The target was an acetyltransferase from Pseudomonadota.

Target sequence: MIHIRKSSKADTPALVEIWRASVLATHDFLSGDDFLEIEKLVAEQYLPNVEVWLIEDTGKPVGFMGMSAHHIDSLFIAPDQRGKGIGKQMITHAKTLGSPLTVDVNEQNLQGVGFYRHMGFVETGRSETDDQGRPYPLLHLRLTTDN

Starting minibinder sequence: MSEEVRRLLREARRLERLFRRNKPRMLRWIRRRKREYRRRGGRDYPTFDFLESQLSFFLIMLRRFIRILEAEAARERRRE

In silico complex, binder last:
């Protein structure tokens, strides 16, 4: 039974594991040092202090999505849950919260780029670095409401 | 009110660019000082551990604020 709810601090350990597994599966371009730095930030600061949308299957967290207004800050699905439409369900949920939706995705994360394109997002721009200034380019994507 | 949101957005974007571009330099200096401290037998330099952690999180929160201001500006344009 699929259920979407807001996270609380108690969810942090489960969400960190989803983040870790997902990133290891899709972000092999990250240096080991950068992975550890991002993991520390996510586990110690972001997930404990930022409320995210959490999707559960029969009470078990299987993915999460962070949003700032209509911008998707983060979307991570446990890799063993891929191909079950969970990502699409989260985008459908995001659409109920407002439009237009935007997201930034690592250009080198081909799986993520493909996912957002499949959902109807189109490229609107590109940055040479990620949001923290690391040399991992970002594609800026937007969901067109009338597609 | 709409001039206030536009002004805040311009200033927040300026701050984000400045901080993002300079954060790597700040981190390199902090990390070097932490290594020097460890060589002298110290465990950590507590203030620098905290700063290293908080600089990246500050950027996250600043960018979230920018996204909120962008949505507000869009709503104000639609009402005009």
């Amino acid at each position: 039974m699929i259920h979407i709810r807001k996270s609380s601090k108690a969810d942090t350990p489960a969400l960190v594991e989803i983040w870790r597994a997902s990133v290891l599966a899709t972000h092999d371009f990250l240096s080991g040092d950068d992975f550890l730095e991002i993991e520390k930030l996510v586990a110690e600061q972001y997930l404990p202090n930022v409320e995210v949308w959490l999707i559960e299957d029969t009470g078990k967290p299987v993915g999460f999505m962070g949003m700032s207004a209509h911008h998707i800050d983060s979307l991570f699905i446990a890799p063993d849950q891929r191909g079950k439409g969970i990502g699409k369900q989260m985008i459908t949920h995001a659409k109920t919260l407002g439009s237009p939706l935007t997201v930034d995705v690592n250009e080198q994360n081909l799986q993520g780029v493909g996912f957002y394109r499949h959902m109807g997002f189109v490229e609107t721009g590109r940055s040479e670095t990620d949001d923290q200034g690391r040399p991992y380019p970002l594609l800026h994507l937007r969901l067109t409401t009338d597609n | 009110m709409s001039e206030e949101v536009r002004r805040l957005l311009r200033e927040a974007r300026r701050l984000e660019r400045l901080f993002r571009r300079n954060k790597p330099r700040m981190l390199r200096w902090i990390r070097r000082r932490k290594r020097e401290y460890r060589r002298r037998g110290g465990r950590d330099y507590p203030t620098f551990d905290f700063l290293e952690s908080q600089l990246s999180f500050f950027l996250i929160m600043l960018r979230r604020f920018i996204r909120i201001l962008e949505a507000e500006a869009a709503r104000e344009r639609r009402r005009e």

All structures and effects described here were computed, and none was measured in an experiment.

## Candidate 1

The binder edits L15→I and K23→Y were predicted to destabilize the complex, so the starting design remained the incumbent. Position 15 made no lasting target contact with either side chain. K23 had hydrogen-bonded to target Q132, including its backbone, whereas tyrosine only packed against it. Binder S56 also lost its backbone hydrogen bond to Q132, and binder R31 came near the like-charged target R134. Giving up polar contacts with nothing favorable in return may explain the result.

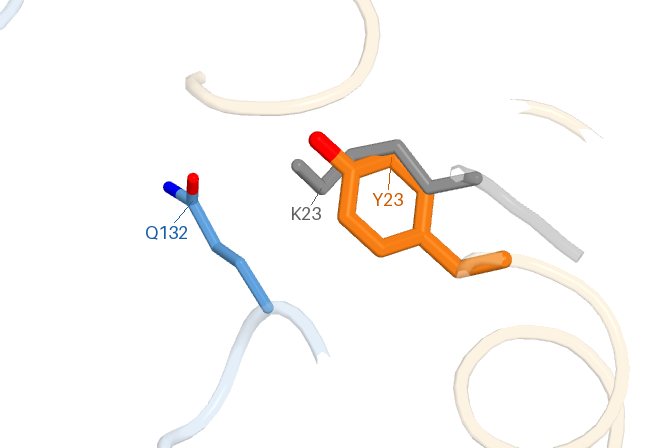
K23→Y beside target Q132, with the old side chain in gray, the new one in orange and the target in blue. The close-ups each come from a single predicted structure, whose polar contacts are dashed; some don't hold up in repeat predictions, and the text doesn't count them.

## Candidate 2

R20→K, L59→P and R67→K were together predicted to be deleterious. In the incumbent, R20 rested against target D131 and L59 against Q132, while R67 contacted target S68 and H71 and formed a salt bridge with D104. The candidate could not be placed reliably. Proline may have distorted the binder's second helix, but its effect was not isolated.

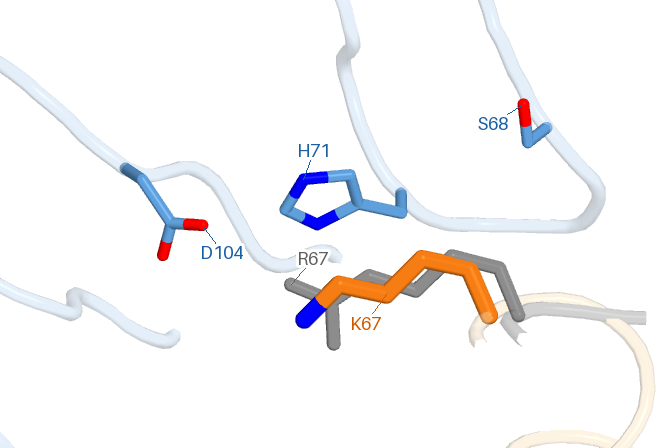
R67→K with target S68, H71 and D104.

## Candidate 3

Pairing K23→S with R67→S was predicted to be highly damaging. No dependable binding geometry emerged. Serine was probably too short to replace either K23 at target Q132 or R67 at target S68, H71 and D104, and it offered no charge to pair with the aspartate.

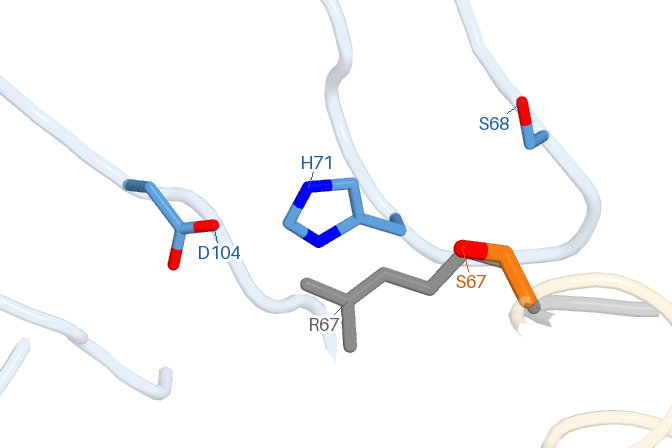
R67→S overlaid on the incumbent's pose, near target S68, H71 and D104.

## Candidate 4

M26→R, F57→R and I60→M were predicted to destabilize the complex greatly. M26 had no persistent partner, but F57 lay against target L41, Q45 and V50, and I60 against L41 and Y46. The new arrangement was uncertain. A plausible cause was the charge that arginine brought to this largely nonpolar patch.

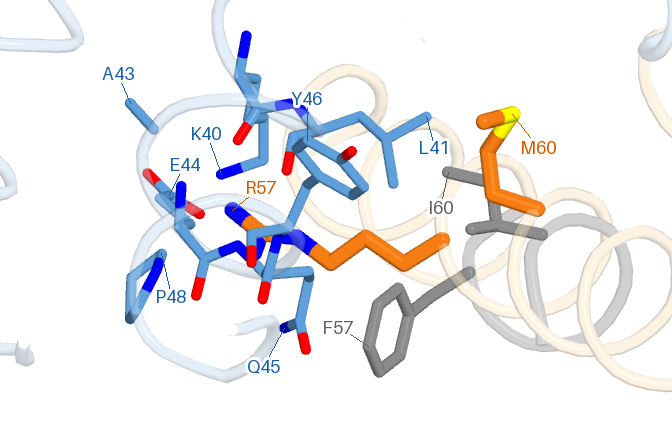
F57→R and I60→M overlaid on the incumbent's pose, with target residues including L41, Q45 and Y46.

## Candidate 5

N22→H, K23→Q and E52→I were predicted to be beneficial, and this candidate became the incumbent. E52 had sat close to target E37, another negative charge, and isoleucine packed against that residue instead. Relief of this repulsion was a likely contributor, although it was not tested alone.

Position 22 remained without a regular contact, and Q23 only grazed target D131 and Q132, giving up the lysine's hydrogen bonds. Binder S53 and S56 lost theirs to target Q45 and Q132, and binder R31 approached target R134. These costs resembled those of candidate 1, but here they came with new packing, including binder P24 against target G133 and binder L27 against Q132.

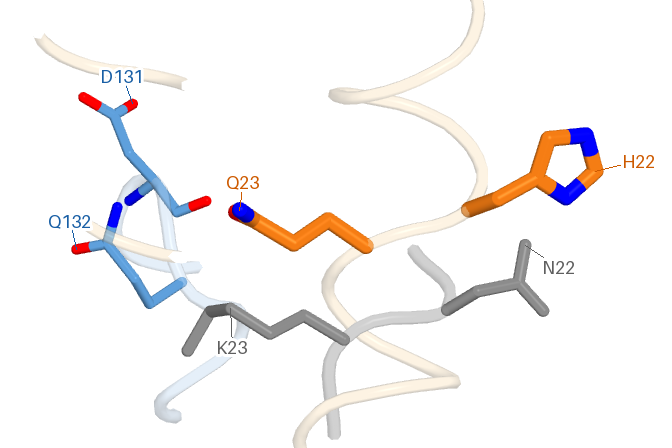
K23→Q and N22→H with target D131 and Q132.

## Candidate 6

The combination of S53→L, F57→L and I68→F was predicted to be strongly deleterious. S53 and I68 had made only marginal contacts, whereas F57 spanned target L41, Q45, Y46 and V50. Losing that broad aromatic surface was the likeliest cause, though the modelled complex was too uncertain to confirm it.

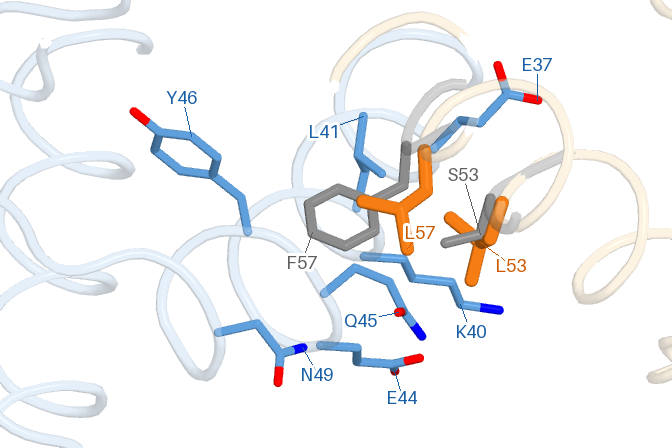
F57→L and S53→L with target residues including K40, L41, Q45 and Y46.

## Candidate 7

With R31→H and R67→T, the complex was predicted to be far less stable. R31 had formed a salt bridge with target E37 and a hydrogen bond to the backbone of Q132, and R67 had leaned on target S68 and H71. The candidate had no trustworthy placement. Its shorter, largely uncharged side chains presumably could not span the same gaps.

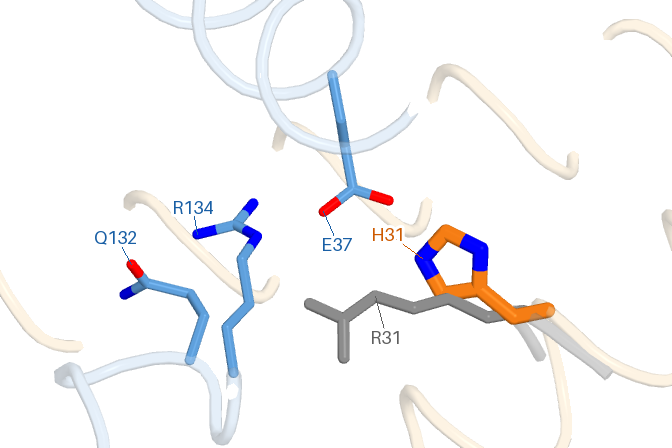
R31→H superimposed on the incumbent's pose, with target E37, Q132 and R134.

## Candidate 8

D49→G with F57→L was predicted to be very damaging. D49 had packed against target K40, which glycine hardly reached. Leucine only brushed target L41 and Q45 and lost the ring's contacts with Y46 and V50, suggesting that hydrophobicity alone was insufficient at position 57. Glycine may also have loosened the helix.

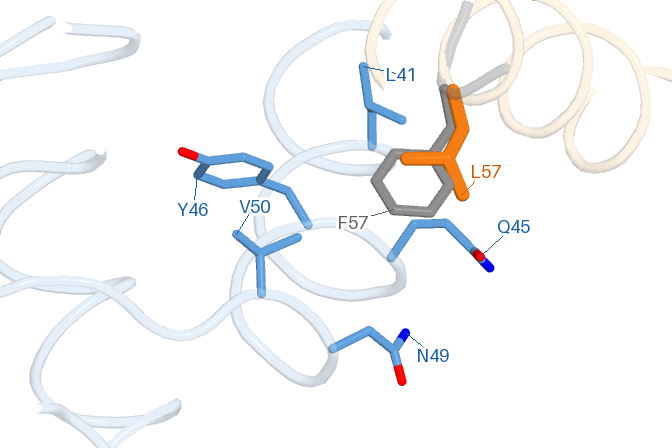
F57→L with target L41, Q45, Y46, N49 and V50.

## Candidate 9

D49→Q, F57→V and R67→L were predicted to destabilize the complex severely. The original residues had covered target K40, the patch around L41, and S68 and H71, respectively. The new contacts could not be assigned, but valine, being small and branched near the backbone, was unlikely to fill the ring's space.

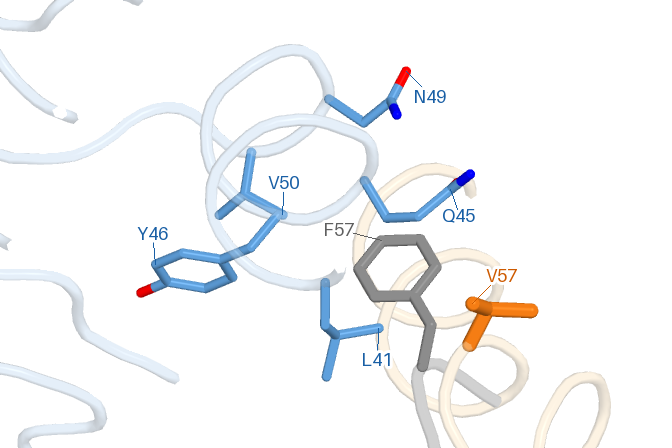
F57→V beside target L41, Q45, Y46, N49 and V50.

## Candidate 10

F50→Q and R63→K were predicted to be advantageous, and both were carried forward. Position 50 had no consistent target contact before or after, and K63 kept the arginine's salt bridge with target D131. Elsewhere, binder R20 gained a salt bridge with D131, and binder F57 extended its packing to target N49. The benefit may have been indirect, since contacts at the edited positions did not explain it.

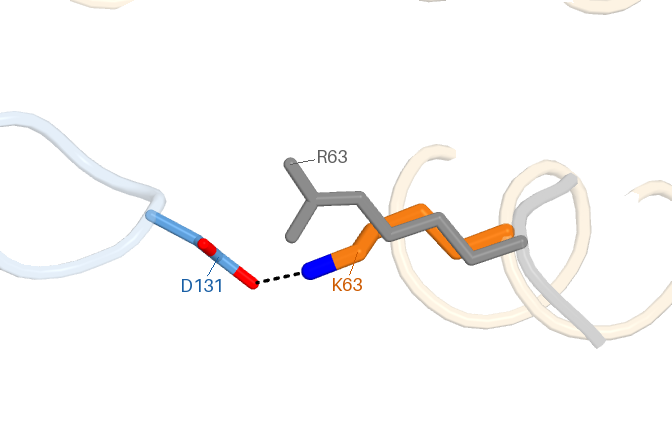
R63→K with target D131.

## Candidate 11

Adding P24→N and S53→T was predicted to stabilize the complex, giving a new incumbent. Both edits turned glancing contacts into packing, N24 against target Q132 and T53 against target L41. Binder Q23 and R31 gained hydrogen bonds to the target backbone at D131 and Q132, respectively. Binder R38 formed a salt bridge with target D33, while R20 lost its bridge to D131. Threonine's extra methyl group may have suited the leucine, and removing proline may have relaxed the first helix.

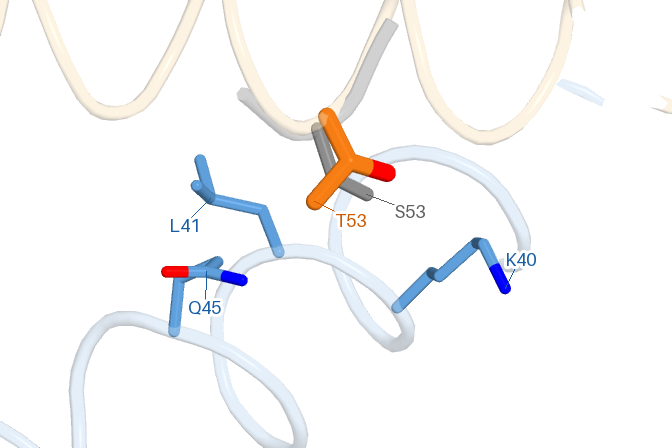
S53→T with target K40, L41 and Q45.

## Candidate 12

R31→N, F57→Y and R64→L were predicted to be highly deleterious. The binder's position was unresolved. Leucine could not reproduce R64's salt bridge with target D73 or its hydrogen bonds to S68 and the M67 backbone, and asparagine lacked R31's charge for target E37. These losses made the effect of tyrosine's added hydroxyl impossible to judge.

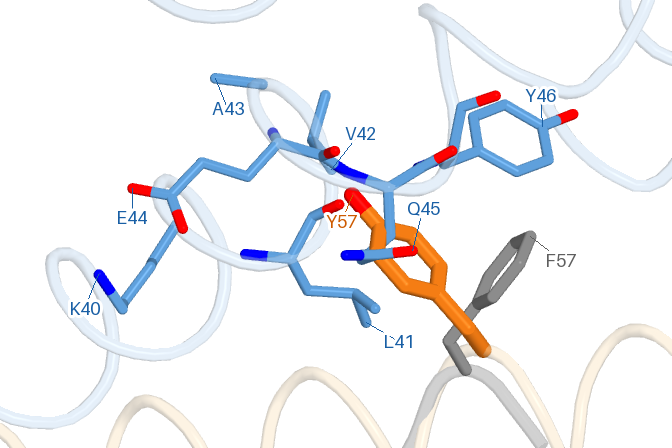
F57→Y overlaid on the incumbent's pose, with target residues K40 through Y46.

## Candidate 13

For I52→Y, F57→I and I60→K, the prediction was a large destabilization. I52 had packed against target E37, and both F57 and I60 against target L41. No reliable complex was obtained. Removing the ring while placing a charge beside L41 probably disrupted the nonpolar center of the interface.

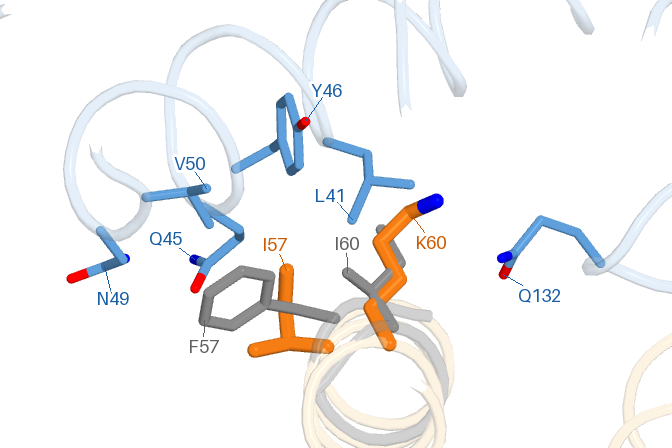
F57→I and I60→K with target residues including L41, Y46, V50 and Q132.

## Candidate 14

R38→E and F57→N were predicted to be strongly damaging. Reversing the charge at position 38 removed the salt bridge with target D33. N57 packed against and hydrogen-bonded to target Q45 but no longer reached L41, Y46, N49 or V50. Binder Q23 and N24 also lost contacts with target Q132. New contacts from binder R20 to target D131 and binder R64 to target V50 evidently did not compensate.

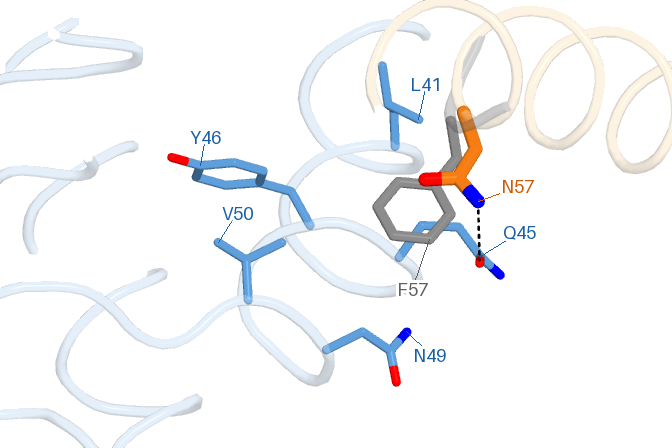
F57→N with target L41, Q45, Y46, N49 and V50.

## Candidate 15

Together, N24→D, L27→M and K63→D were predicted to destabilize the complex substantially. N24 and L27 had rested on target Q132, and K63 had paired with target D131. Although the candidate's geometry was uncertain, bringing carboxylates toward D131 plausibly replaced attraction with repulsion.

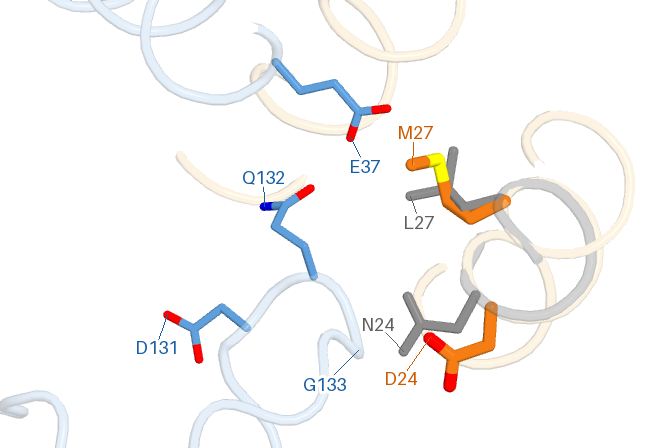
N24→D and L27→M with target E37, D131, Q132 and G133.

## Candidate 16

R31→W, F57→R and R67→L were predicted to be severely deleterious. Modelling gave no convincing placement. The edits removed the charge that paired with target E37, introduced one at the nonpolar L41 patch and shortened the side chain facing S68 and H71. Any of these could have contributed.

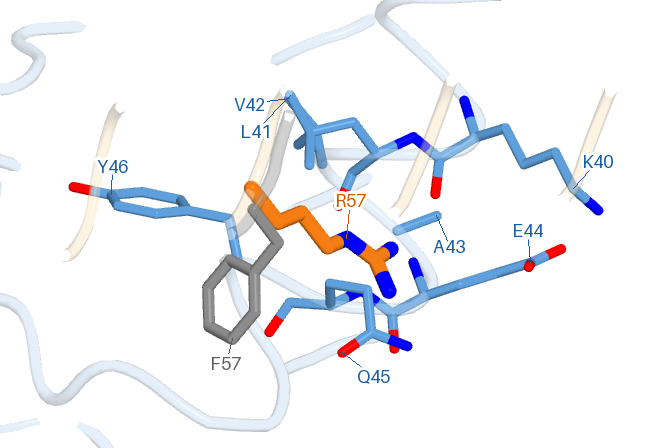
F57→R superimposed on the incumbent's pose, with target residues K40 through Y46.

## Candidate 17

I52→L and R67→K were predicted to be damaging. L52 still packed against target E37, and K67 against target S68 and H71. Binder T53 gained a contact with target K40, while binder Q23 lost its hydrogen bond to target Q132. That loss may have mattered, but the contacts of the edited residues offered no explanation.

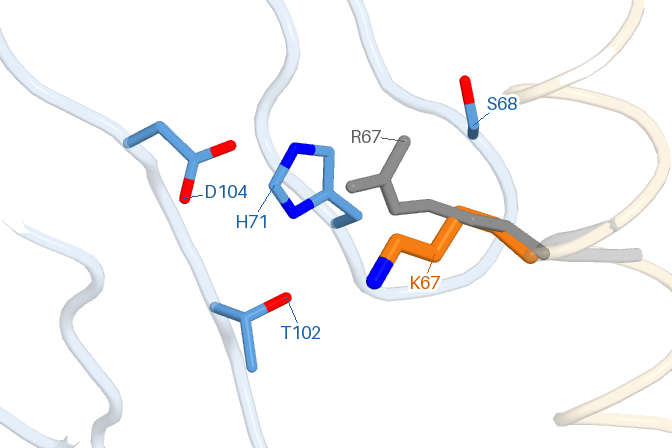
R67→K with target S68, H71, T102 and D104.

## Candidate 18

S56→F combined with R67→E was predicted to be greatly destabilizing. The new contacts could not be established. S56 had fitted against target L41 and Q132, where phenylalanine may have been too bulky. Glutamate at position 67 would have faced target S68 and H71 with the acidic D104 nearby, probably a poor setting for a negative charge.

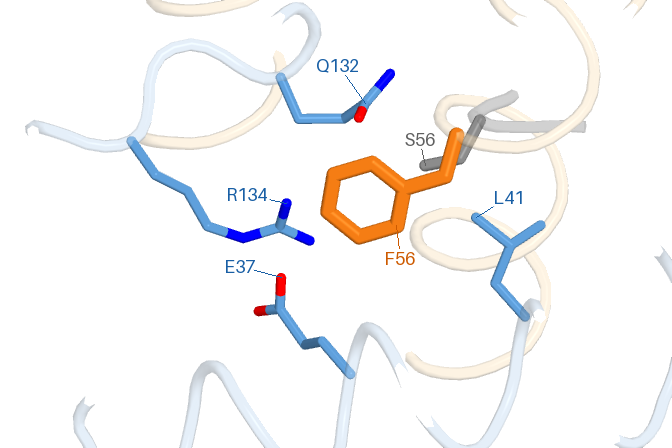
S56→F overlaid on the incumbent's pose, with target E37, L41, Q132 and R134.

## Final design

Candidate 11 was the best overall and was predicted to form a far more stable complex than the starting design. It carried N22→H, K23→Q, P24→N, F50→Q, E52→I, S53→T and R63→K.

Final sequence: MSEEVRRLLREARRLERLFRRHQNRMLRWIRRRKREYRRRGGRDYPTFDQLITQLSFFLIMLKRFIRILEAEAARERRRE

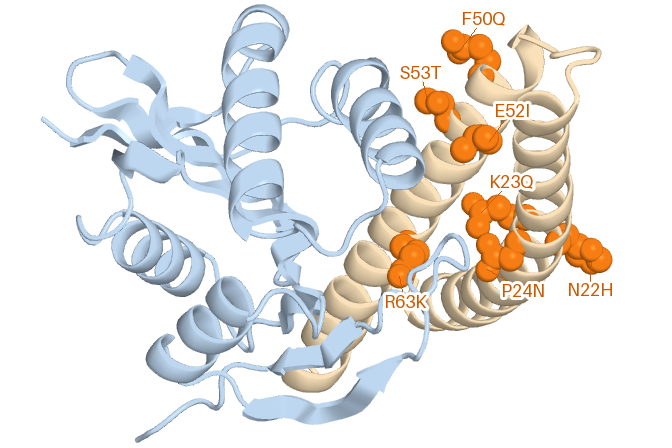
The final complex, with the target in pale blue, the binder in pale orange and side chains that differ from the start as orange spheres.

## What the predictions favored

The predictions favored a nonpolar center on the binder's second helix. F57 covered target L41, Q45, Y46, N49 and V50, supported by binder T53, I60 and a small S56 against L41. Every candidate that replaced F57 fared far worse, although each also carried other edits.

Around this center, the favored binder residues were long and basic: R31 for target E37, R38 for D33, K63 for D131, R64 for D73 and S68, and R67 for S68 and H71. Binder Q23, N24 and L27 supplied hydrogen bonds and packing to the target's D131–Q132 loop, and uncharged I52 suited the position beside target E37.

As far as combined edits could show, the predictions argued against acidic residues facing the target's carboxylates, charged or smaller side chains at binder position 57, shortened arginines at 31, 64 and 67, bulk at 56, and proline or glycine within the second helix.